# Side-chain replacements in a minibinder against a Porphyromonas DUF1858 protein

The target was a DUF1858 domain-containing protein from Porphyromonas, possibly a single domain of it. Its site was a largely helical surface of hydrophobic and basic residues.

Target sequence: MDADKIPQEDLSTPTSDGLDLTDTITGETRLADLLRSYPWLRDKLQSINPAFKMLTTPFARLMIPKVSVAMMSERSGTDLEELITKLGQLIAEHERAK

Starting minibinder, 87 residues: PPSKEDIRELEIAAKLLERFYEALKREGSKEALRKYAKKLARRVKSPKIRRIMLKIMDHLIEIKENGEKVTKEQVVMVLYLLFLLEQ

Predicted complex (target, then binder):
Amino acid sequence: MDADKIPQEDLSTPTSDGLDLTDTITGETRLADLLRSYPWLRDKLQSINPAFKMLTTPFARLMIPKVSVAMMSERSGTDLEELITKLGQLIAEHERAK
Amino acid sequence: PPSKEDIRELEIAAKLLERFYEALKREGSKEALRKYAKKLARRVKSPKIRRIMLKIMDHLIEIKENGEKVTKEQVVMVLYLLFLLEQ
Repeated sequence: MDADKIPQEDLSTPTSDGLDLTDTITGETRLADLLRSYPWLRDKLQSINPAFKMLTTPFARLMIPKVSVAMMSERSGTDLEELITKLGQLIAEHERAK
Repeated sequence: PPSKEDIRELEIAAKLLERFYEALKREGSKEALRKYAKKLARRVKSPKIRRIMLKIMDHLIEIKENGEKVTKEQVVMVLYLLFLLEQ
């Protein structure tokens, strides 16, 4: 009975080698890595929150290397879990339509 | 969050960046624009904000050379975003 009730407090990190959908996106995921895997995503970010419109402008080159998903959440006011879910949904939808 | 002093300096920097944005419309010389950028940036006391201003103005010159477009509002927004992201 004890094994069923023992919580896993292990520090779980998503796989660092690649990007699985919502299971691997975390607050520590870098925007640059997401956009390397899914370049089209840059033009879709503003659909999650208008604050991300800046990332579709020529200023993106200054910002993308410095930004994590957690920073995107903090700066936009979007809940982190909601942001992760919406990113995964955009990716899954786009990958199905290919 | 930014201190009260940072907020005041950011407001000054924003107005100076708007001046630079308007100067881009009239001035064709890259050298003249770079001189003007340095002149504007020295009017801001914060070394961090001054460094960010110079990055933005250099990037604006590049944007103009590439035939790309940004708005004045985007210039001001990127100032605040970079302030929060840079050390």

Target M54, P58, F59, L62, M63, V67 and M71 made up the nonpolar part of the site, and R61, K66 and R75 supplied positive charge. The binder faced it with helix 3, helix 4 and the connecting loop. In each round, a script made replacements in the running best, and the variant was compared with that design. All structures and outcomes were computational predictions, untested by experiment.

## Helix 4 and the preceding loop

Round 1 introduced V78F/L82F in helix 4, where V78 had rested against target F59 and M63, and L82 against target L62. Predicted affinity decreased sharply. No reliable binding arrangement emerged, suggesting that one or both aromatic rings were too bulky for this hydrophobic patch.

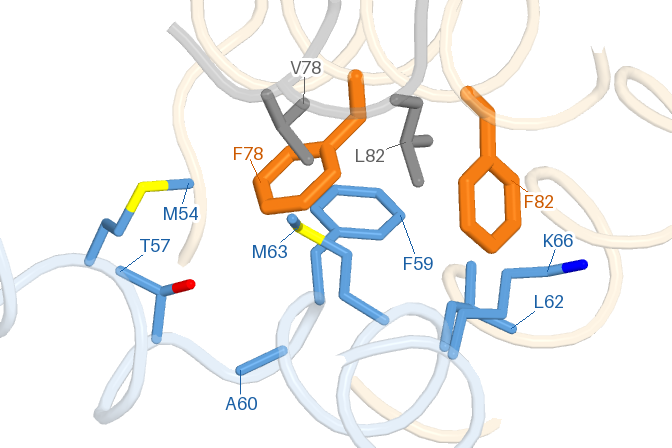
V78F/L82F near target F59, L62 and M63, with old side chains in gray, new ones in orange and target residues in blue. Here and below, any dashes link polar atoms that lie close in one sampled model; the text follows the consensus of the predictions, so the two can differ.

In round 2, V75A/V78F altered two valines that contacted target F59, with V78 also reaching target M63. The modelled interaction became much weaker, and the binder again could not be placed with confidence. The shared V78F was the likely cause, although it was never tested alone.

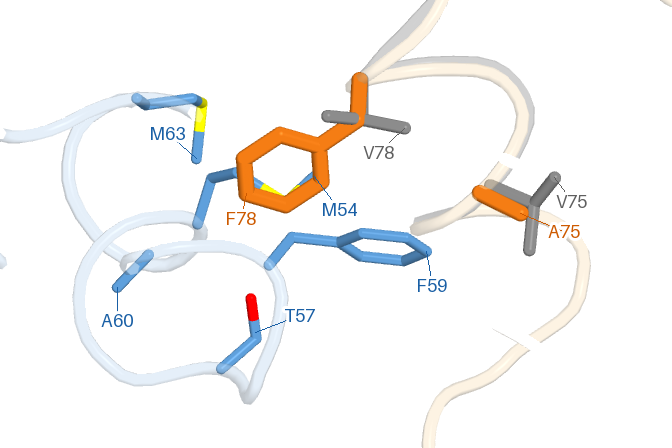
V75A/V78F laid onto the earlier design's pose, near target M54, F59 and M63.

Round 3 tested L84F, at a helix 4 leucine that only grazed target R75. The replacement was predicted to be neutral and was not kept. The ring lay more fully against the arginine, but that contact apparently added little.

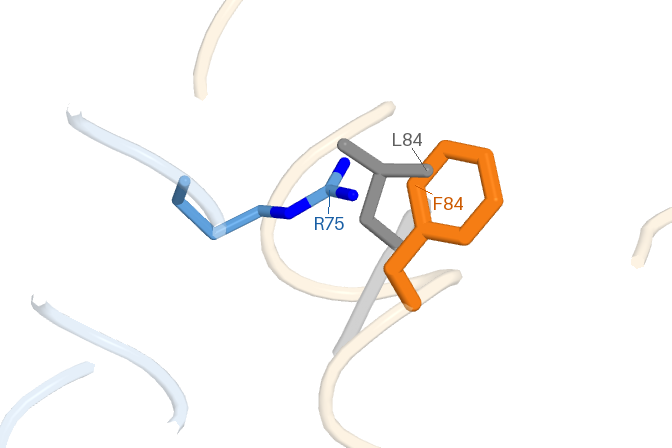
L84F beside target R75.

In round 4, K69E reversed the charge of a loop residue in marginal contact with target P58. Predicted affinity was essentially unchanged, so the starting design remained the running best. The glutamate stayed peripheral. Target R61 gained a salt bridge to binder E68 while losing its bridge to binder E62 and its hydrogen bond to binder H59, changes that may have offset one another.

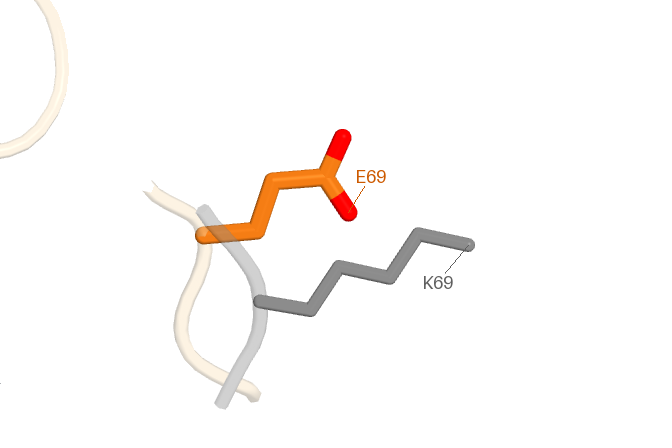
K69E, with no target residue close enough to be drawn.

## Around target F59 and R61

Round 5 made V75T, at the helix 4 valine lying against target F59. The modelled interaction became stronger, and the variant became the running best. Threonine, similar in shape to valine but bearing a hydroxyl, kept that contact, while binder H59 lost its hydrogen bond to target R61. These contacts did not explain the gain.

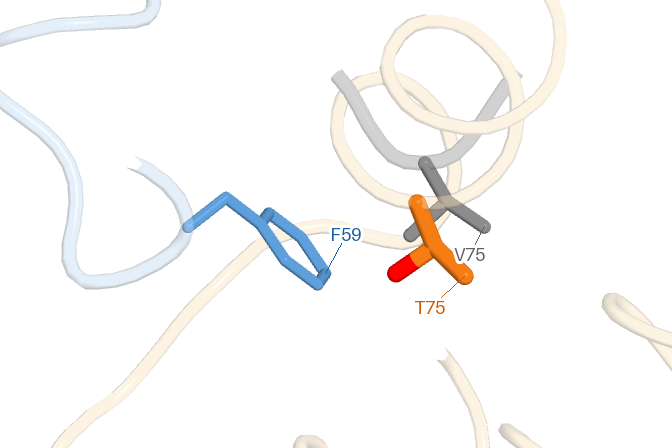
V75T beside target F59.

Round 6 introduced H59E in helix 3. The histidine had contacted target F59, R61 and L62 and formed a hydrogen bond to the backbone of target P58. Predicted affinity increased, and the replacement was carried forward. The glutamate gave up the backbone bond but kept the other contacts and formed a salt bridge with R61, the probable source of the benefit. Binder I56 also came against target F59, and binder L85 against target M63.

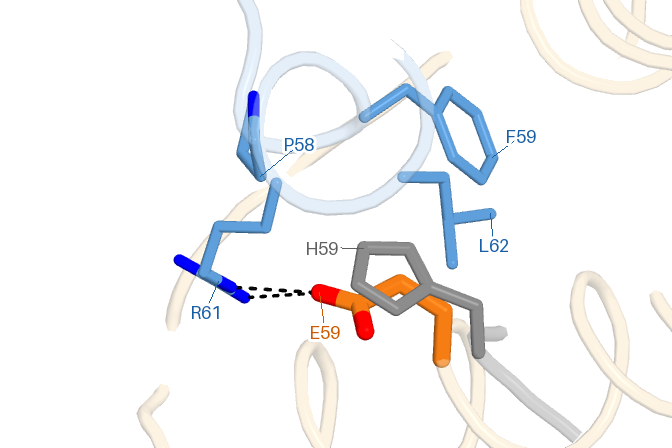
H59E among target P58, F59, R61 and L62.

## The contact faces of helices 3 and 4

Round 7 combined L84F/L85F near the end of helix 4, where L84 now lay against target R75 and L85 against target M63, V67 and M71. The pair was predicted to be strongly deleterious. Binder F84 only brushed R75, while binder F85 kept V67 and M71 but exchanged M63 for R75. Because L84F had been neutral in an earlier background, a poor fit of the ring at position 85 seemed the likelier cause.

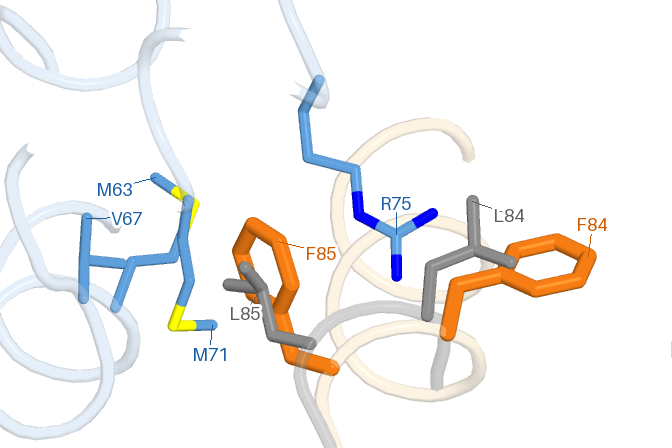
L84F/L85F near target M63, V67, M71 and R75.

In round 8, E59M/L82Q replaced the glutamate paired with target R61 and a leucine touching target L62 and M63. The modelled interaction weakened greatly. Methionine preserved the packing but not the salt bridge, and glutamine retained only L62. Binder E62 paired with R61 instead, and binder E86 lost its bridge to target K66. Both the lost charge and a polar amide on a hydrophobic surface could have contributed.

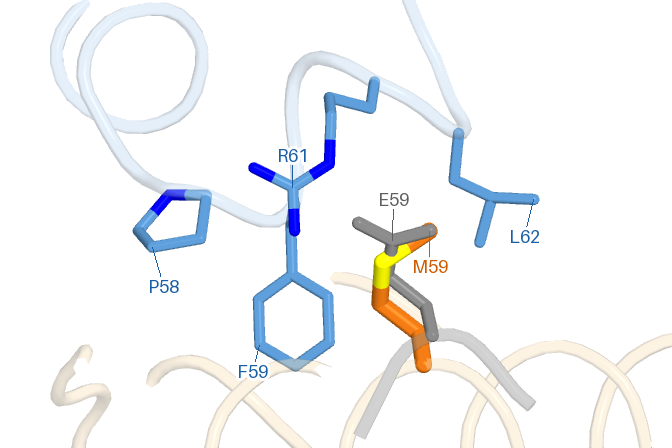
E59M among target P58, F59, R61 and L62.

Round 9 tried I56T, at a helix 3 residue adjoining target F59. Predicted affinity decreased. Threonine still reached F59, but binder L82 lost contact with target M63. The smaller, more polar side chain may have supported the surrounding packing less well.

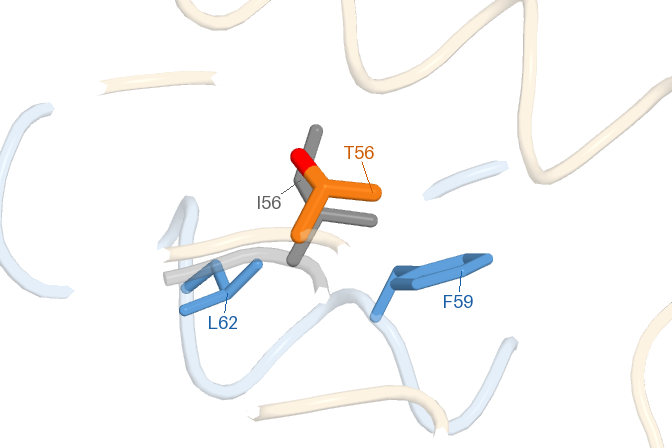
I56T near target F59 and L62.

## The loop and the flanking helices

Round 10 returned to the loop with K69I, where the lysine scarcely reached target P58. The modelled interaction was about as strong as before, and the running best was retained. Isoleucine was just as peripheral, consistent with a minor role for this position, although binder L85 lost contact with target M63.

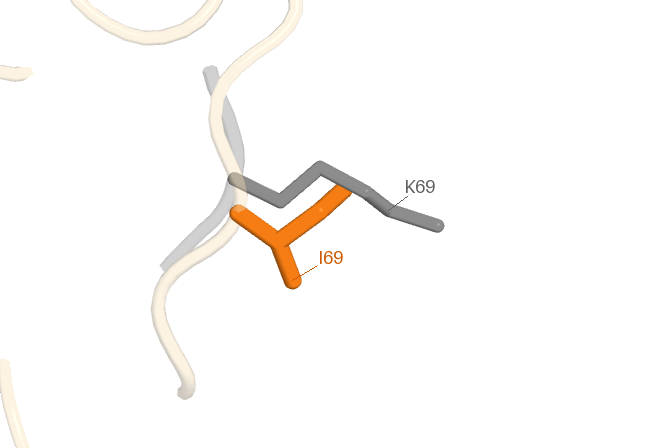
K69I, with no target residue near enough to appear.

In round 11, V70R replaced a loop valine nestled against target P58 and F59. The change was predicted to be highly deleterious. No dependable complex was obtained, plausibly because a long, charged side chain could not be accommodated against those nonpolar rings.

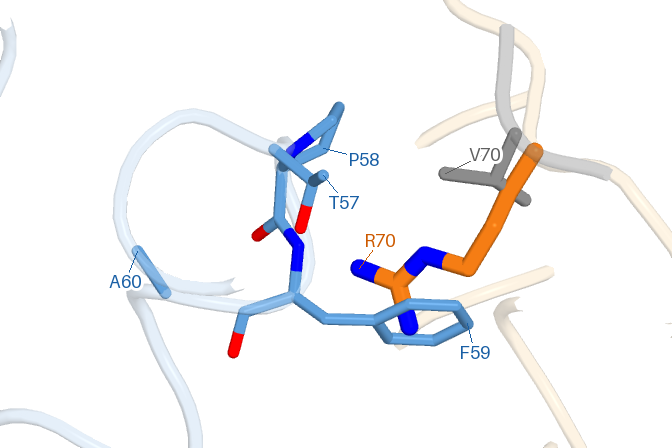
V70R superimposed on the earlier design's pose, near target P58 and F59.

Round 12 made E86D, shortening a helix 4 glutamate that lay along target K66 and formed a salt bridge with it. Predicted affinity hardly moved, and the replacement was not adopted. Aspartate kept the bridge without the packing, while binder L82 gained contact with K66. Charge therefore seemed to matter more than length.

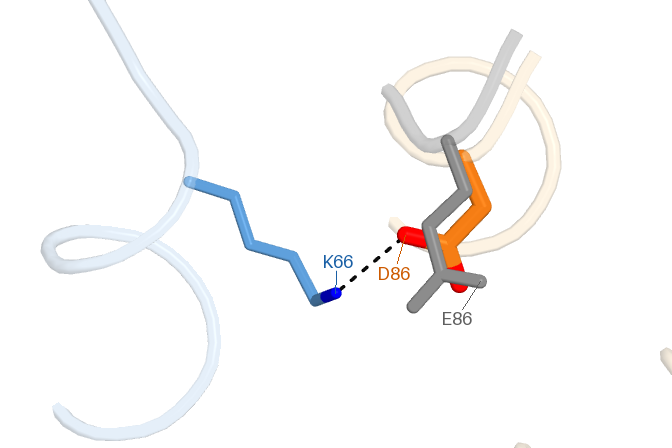
E86D beside target K66.

Round 13 tested I56L, exchanging the isoleucine next to target F59 for its isomer. The modelled interaction became weaker. Leucine also touched F59, so the contacts offered no explanation, but together with I56T the result suggested a preference for both the shape and the hydrophobicity of isoleucine.

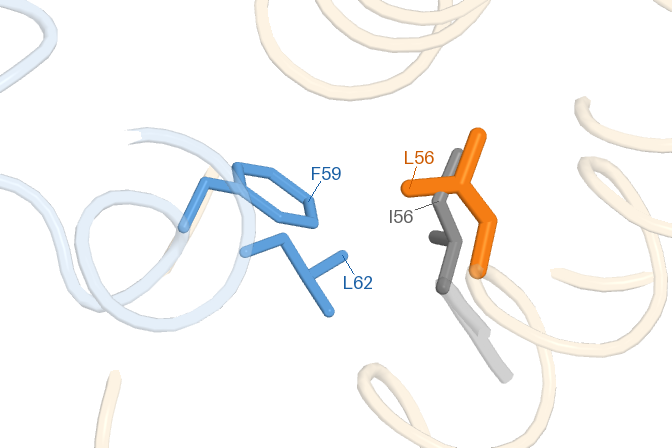
I56L near target F59 and L62.

In round 14, L84F/E86G changed the leucine against target R75 and the glutamate paired with target K66. The combination was predicted to be deleterious. Neither new residue held a consistent target contact, and binder L85 lost target M63. Loss of the salt bridge, or fraying of the helix end by glycine, may have been responsible, though E86G was not tested separately.

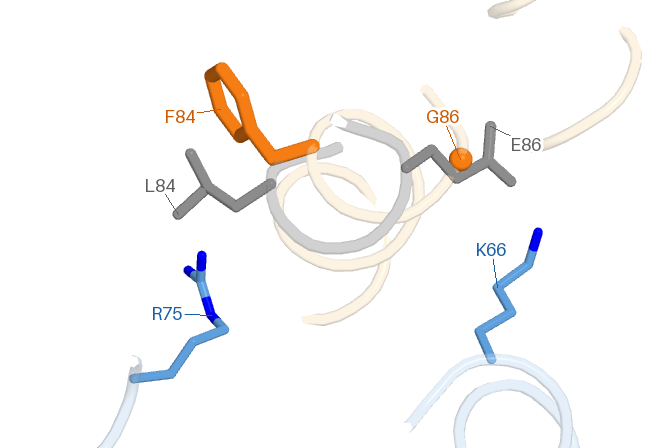
L84F/E86G near target K66 and R75.

Round 15 introduced L82K, at the helix 4 leucine covering target L62 and M63. Predicted affinity fell steeply, and the binder's placement became uncertain. Lysine would have put a positive charge on a hydrophobic patch close to target K66, a likely mismatch on both counts.

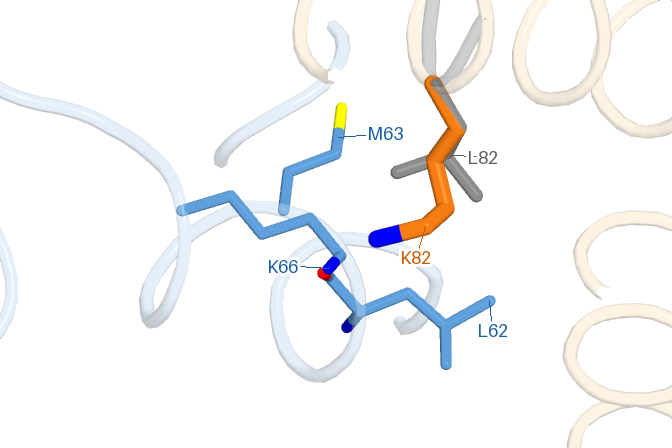
L82K laid onto the earlier design's pose, near target L62, M63 and K66.

Round 16 made E68W in the loop, where the glutamate touched target P58 and by then formed a salt bridge with target R61. The modelled interaction weakened. Tryptophan kept the proline contact, but its larger surface apparently did not compensate for the missing charge pair.

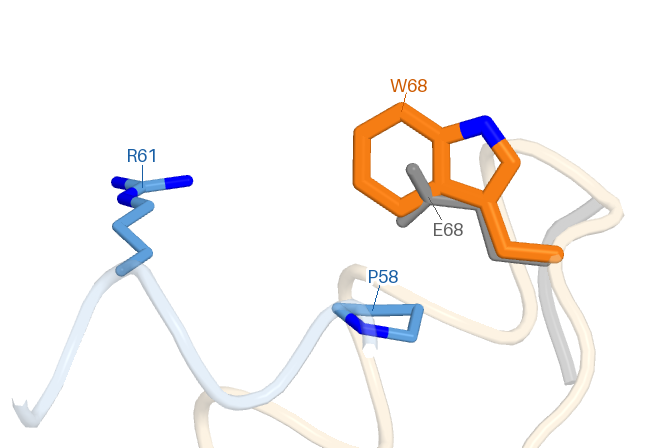
E68W near target P58 and R61.

## Helical positions facing target K66, M54 and R61

Round 17 combined K55E/L85I. In helix 3, K55 had sat near the like charge of target K66, and in helix 4, L85 had contacted target M63, V67 and M71. The pair was predicted to be beneficial and gave the new running best. Binder E55 formed a salt bridge with K66, and I85 lay against K66 and V67. Binder L82 also reached K66, while binder L81 lost M63. Turning repulsion into attraction was a plausible explanation, but neither replacement was tested alone.

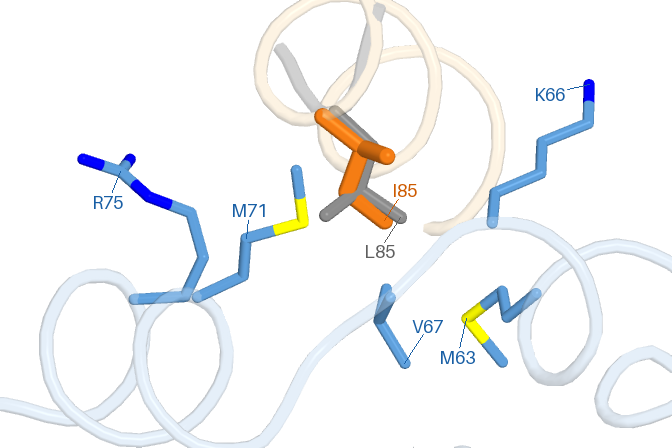
L85I near target M63, K66, V67, M71 and R75.

In round 18, M77S shortened a helix 4 methionine resting on target M54. Predicted affinity stayed about level, and the methionine was kept. Serine made only a glancing contact, and binder V78 also lost M54, suggesting that this part of the packing contributed little.

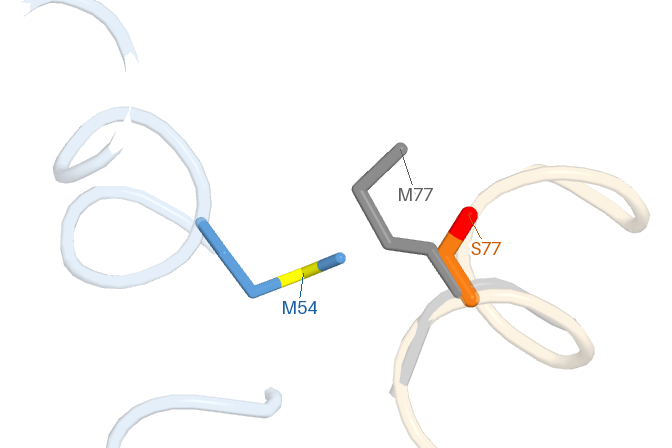
M77S beside target M54.

Round 19 tested E59N/I85M. Binder E59 had bridged to target R61 and touched target F59 and L62, while binder I85 had contacted target K66 and V67. The modelled interaction became far weaker. Asparagine retained only L62, binder I56 lost F59, and methionine added target M71 to the isoleucine's contacts. As in round 8, removal of the glutamate was a likely cause, but a second replacement prevented firm attribution.

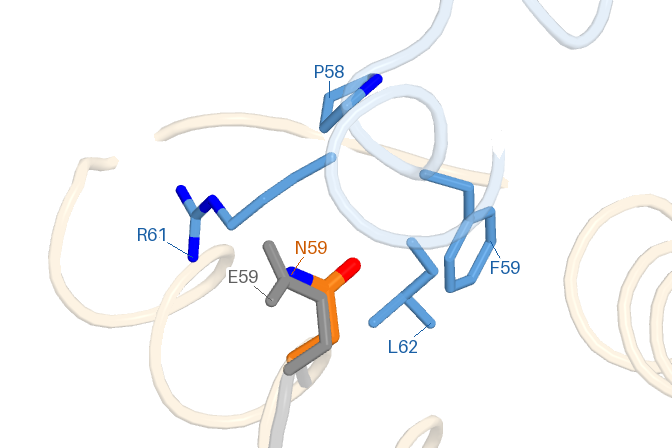
E59N among target P58, F59, R61 and L62.

## The interface as a whole

The best design overall came from round 17 and carried K55E/H59E/V75T/L85I. Its predicted affinity was much higher than that of the starting design, and its interface was modelled with confidence.

Final sequence: PPSKEDIRELEIAAKLLERFYEALKREGSKEALRKYAKKLARRVKSPKIRRIMLEIMDELIEIKENGEKVTKEQTVMVLYLLFLIEQ

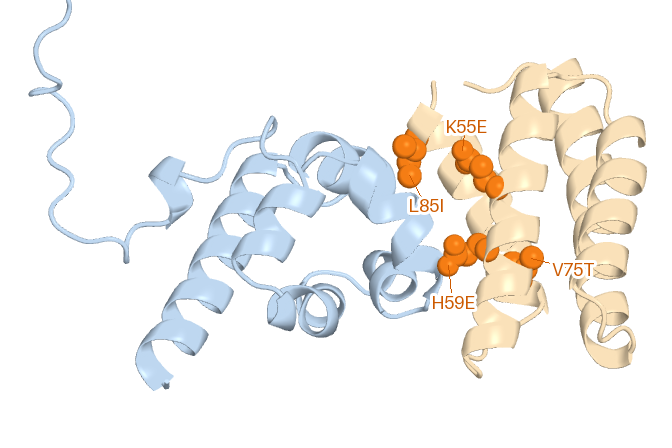
The final complex, with the target in pale blue, the binder in pale orange and side chains that differ from the start as orange spheres.

The predictions favored a closely fitted, mostly aliphatic surface over target P58, F59, L62 and M63, supplied by binder I56, L60, I63, V70, V78 and L82. Isoleucine was preferred at binder position 56 and threonine over valine at 75, while leucine or isoleucine at 85 covered target V67. They also favored acidic partners for the site's charges: binder E59 and E68 for target R61, and binder E55 and either glutamate or aspartate at 86 for target K66. Binder positions 69, 77 and 84 tolerated the single replacements tried.

The predictions argued against positive charge at binder positions 70 and 82 and against removing the acids at 59, 68 and 86. They also disfavored aromatic rings at 78 and 85 and either phenylalanine or glutamine at 82, although the evidence for these, and for removing the acids at 59 and 86, came from paired replacements.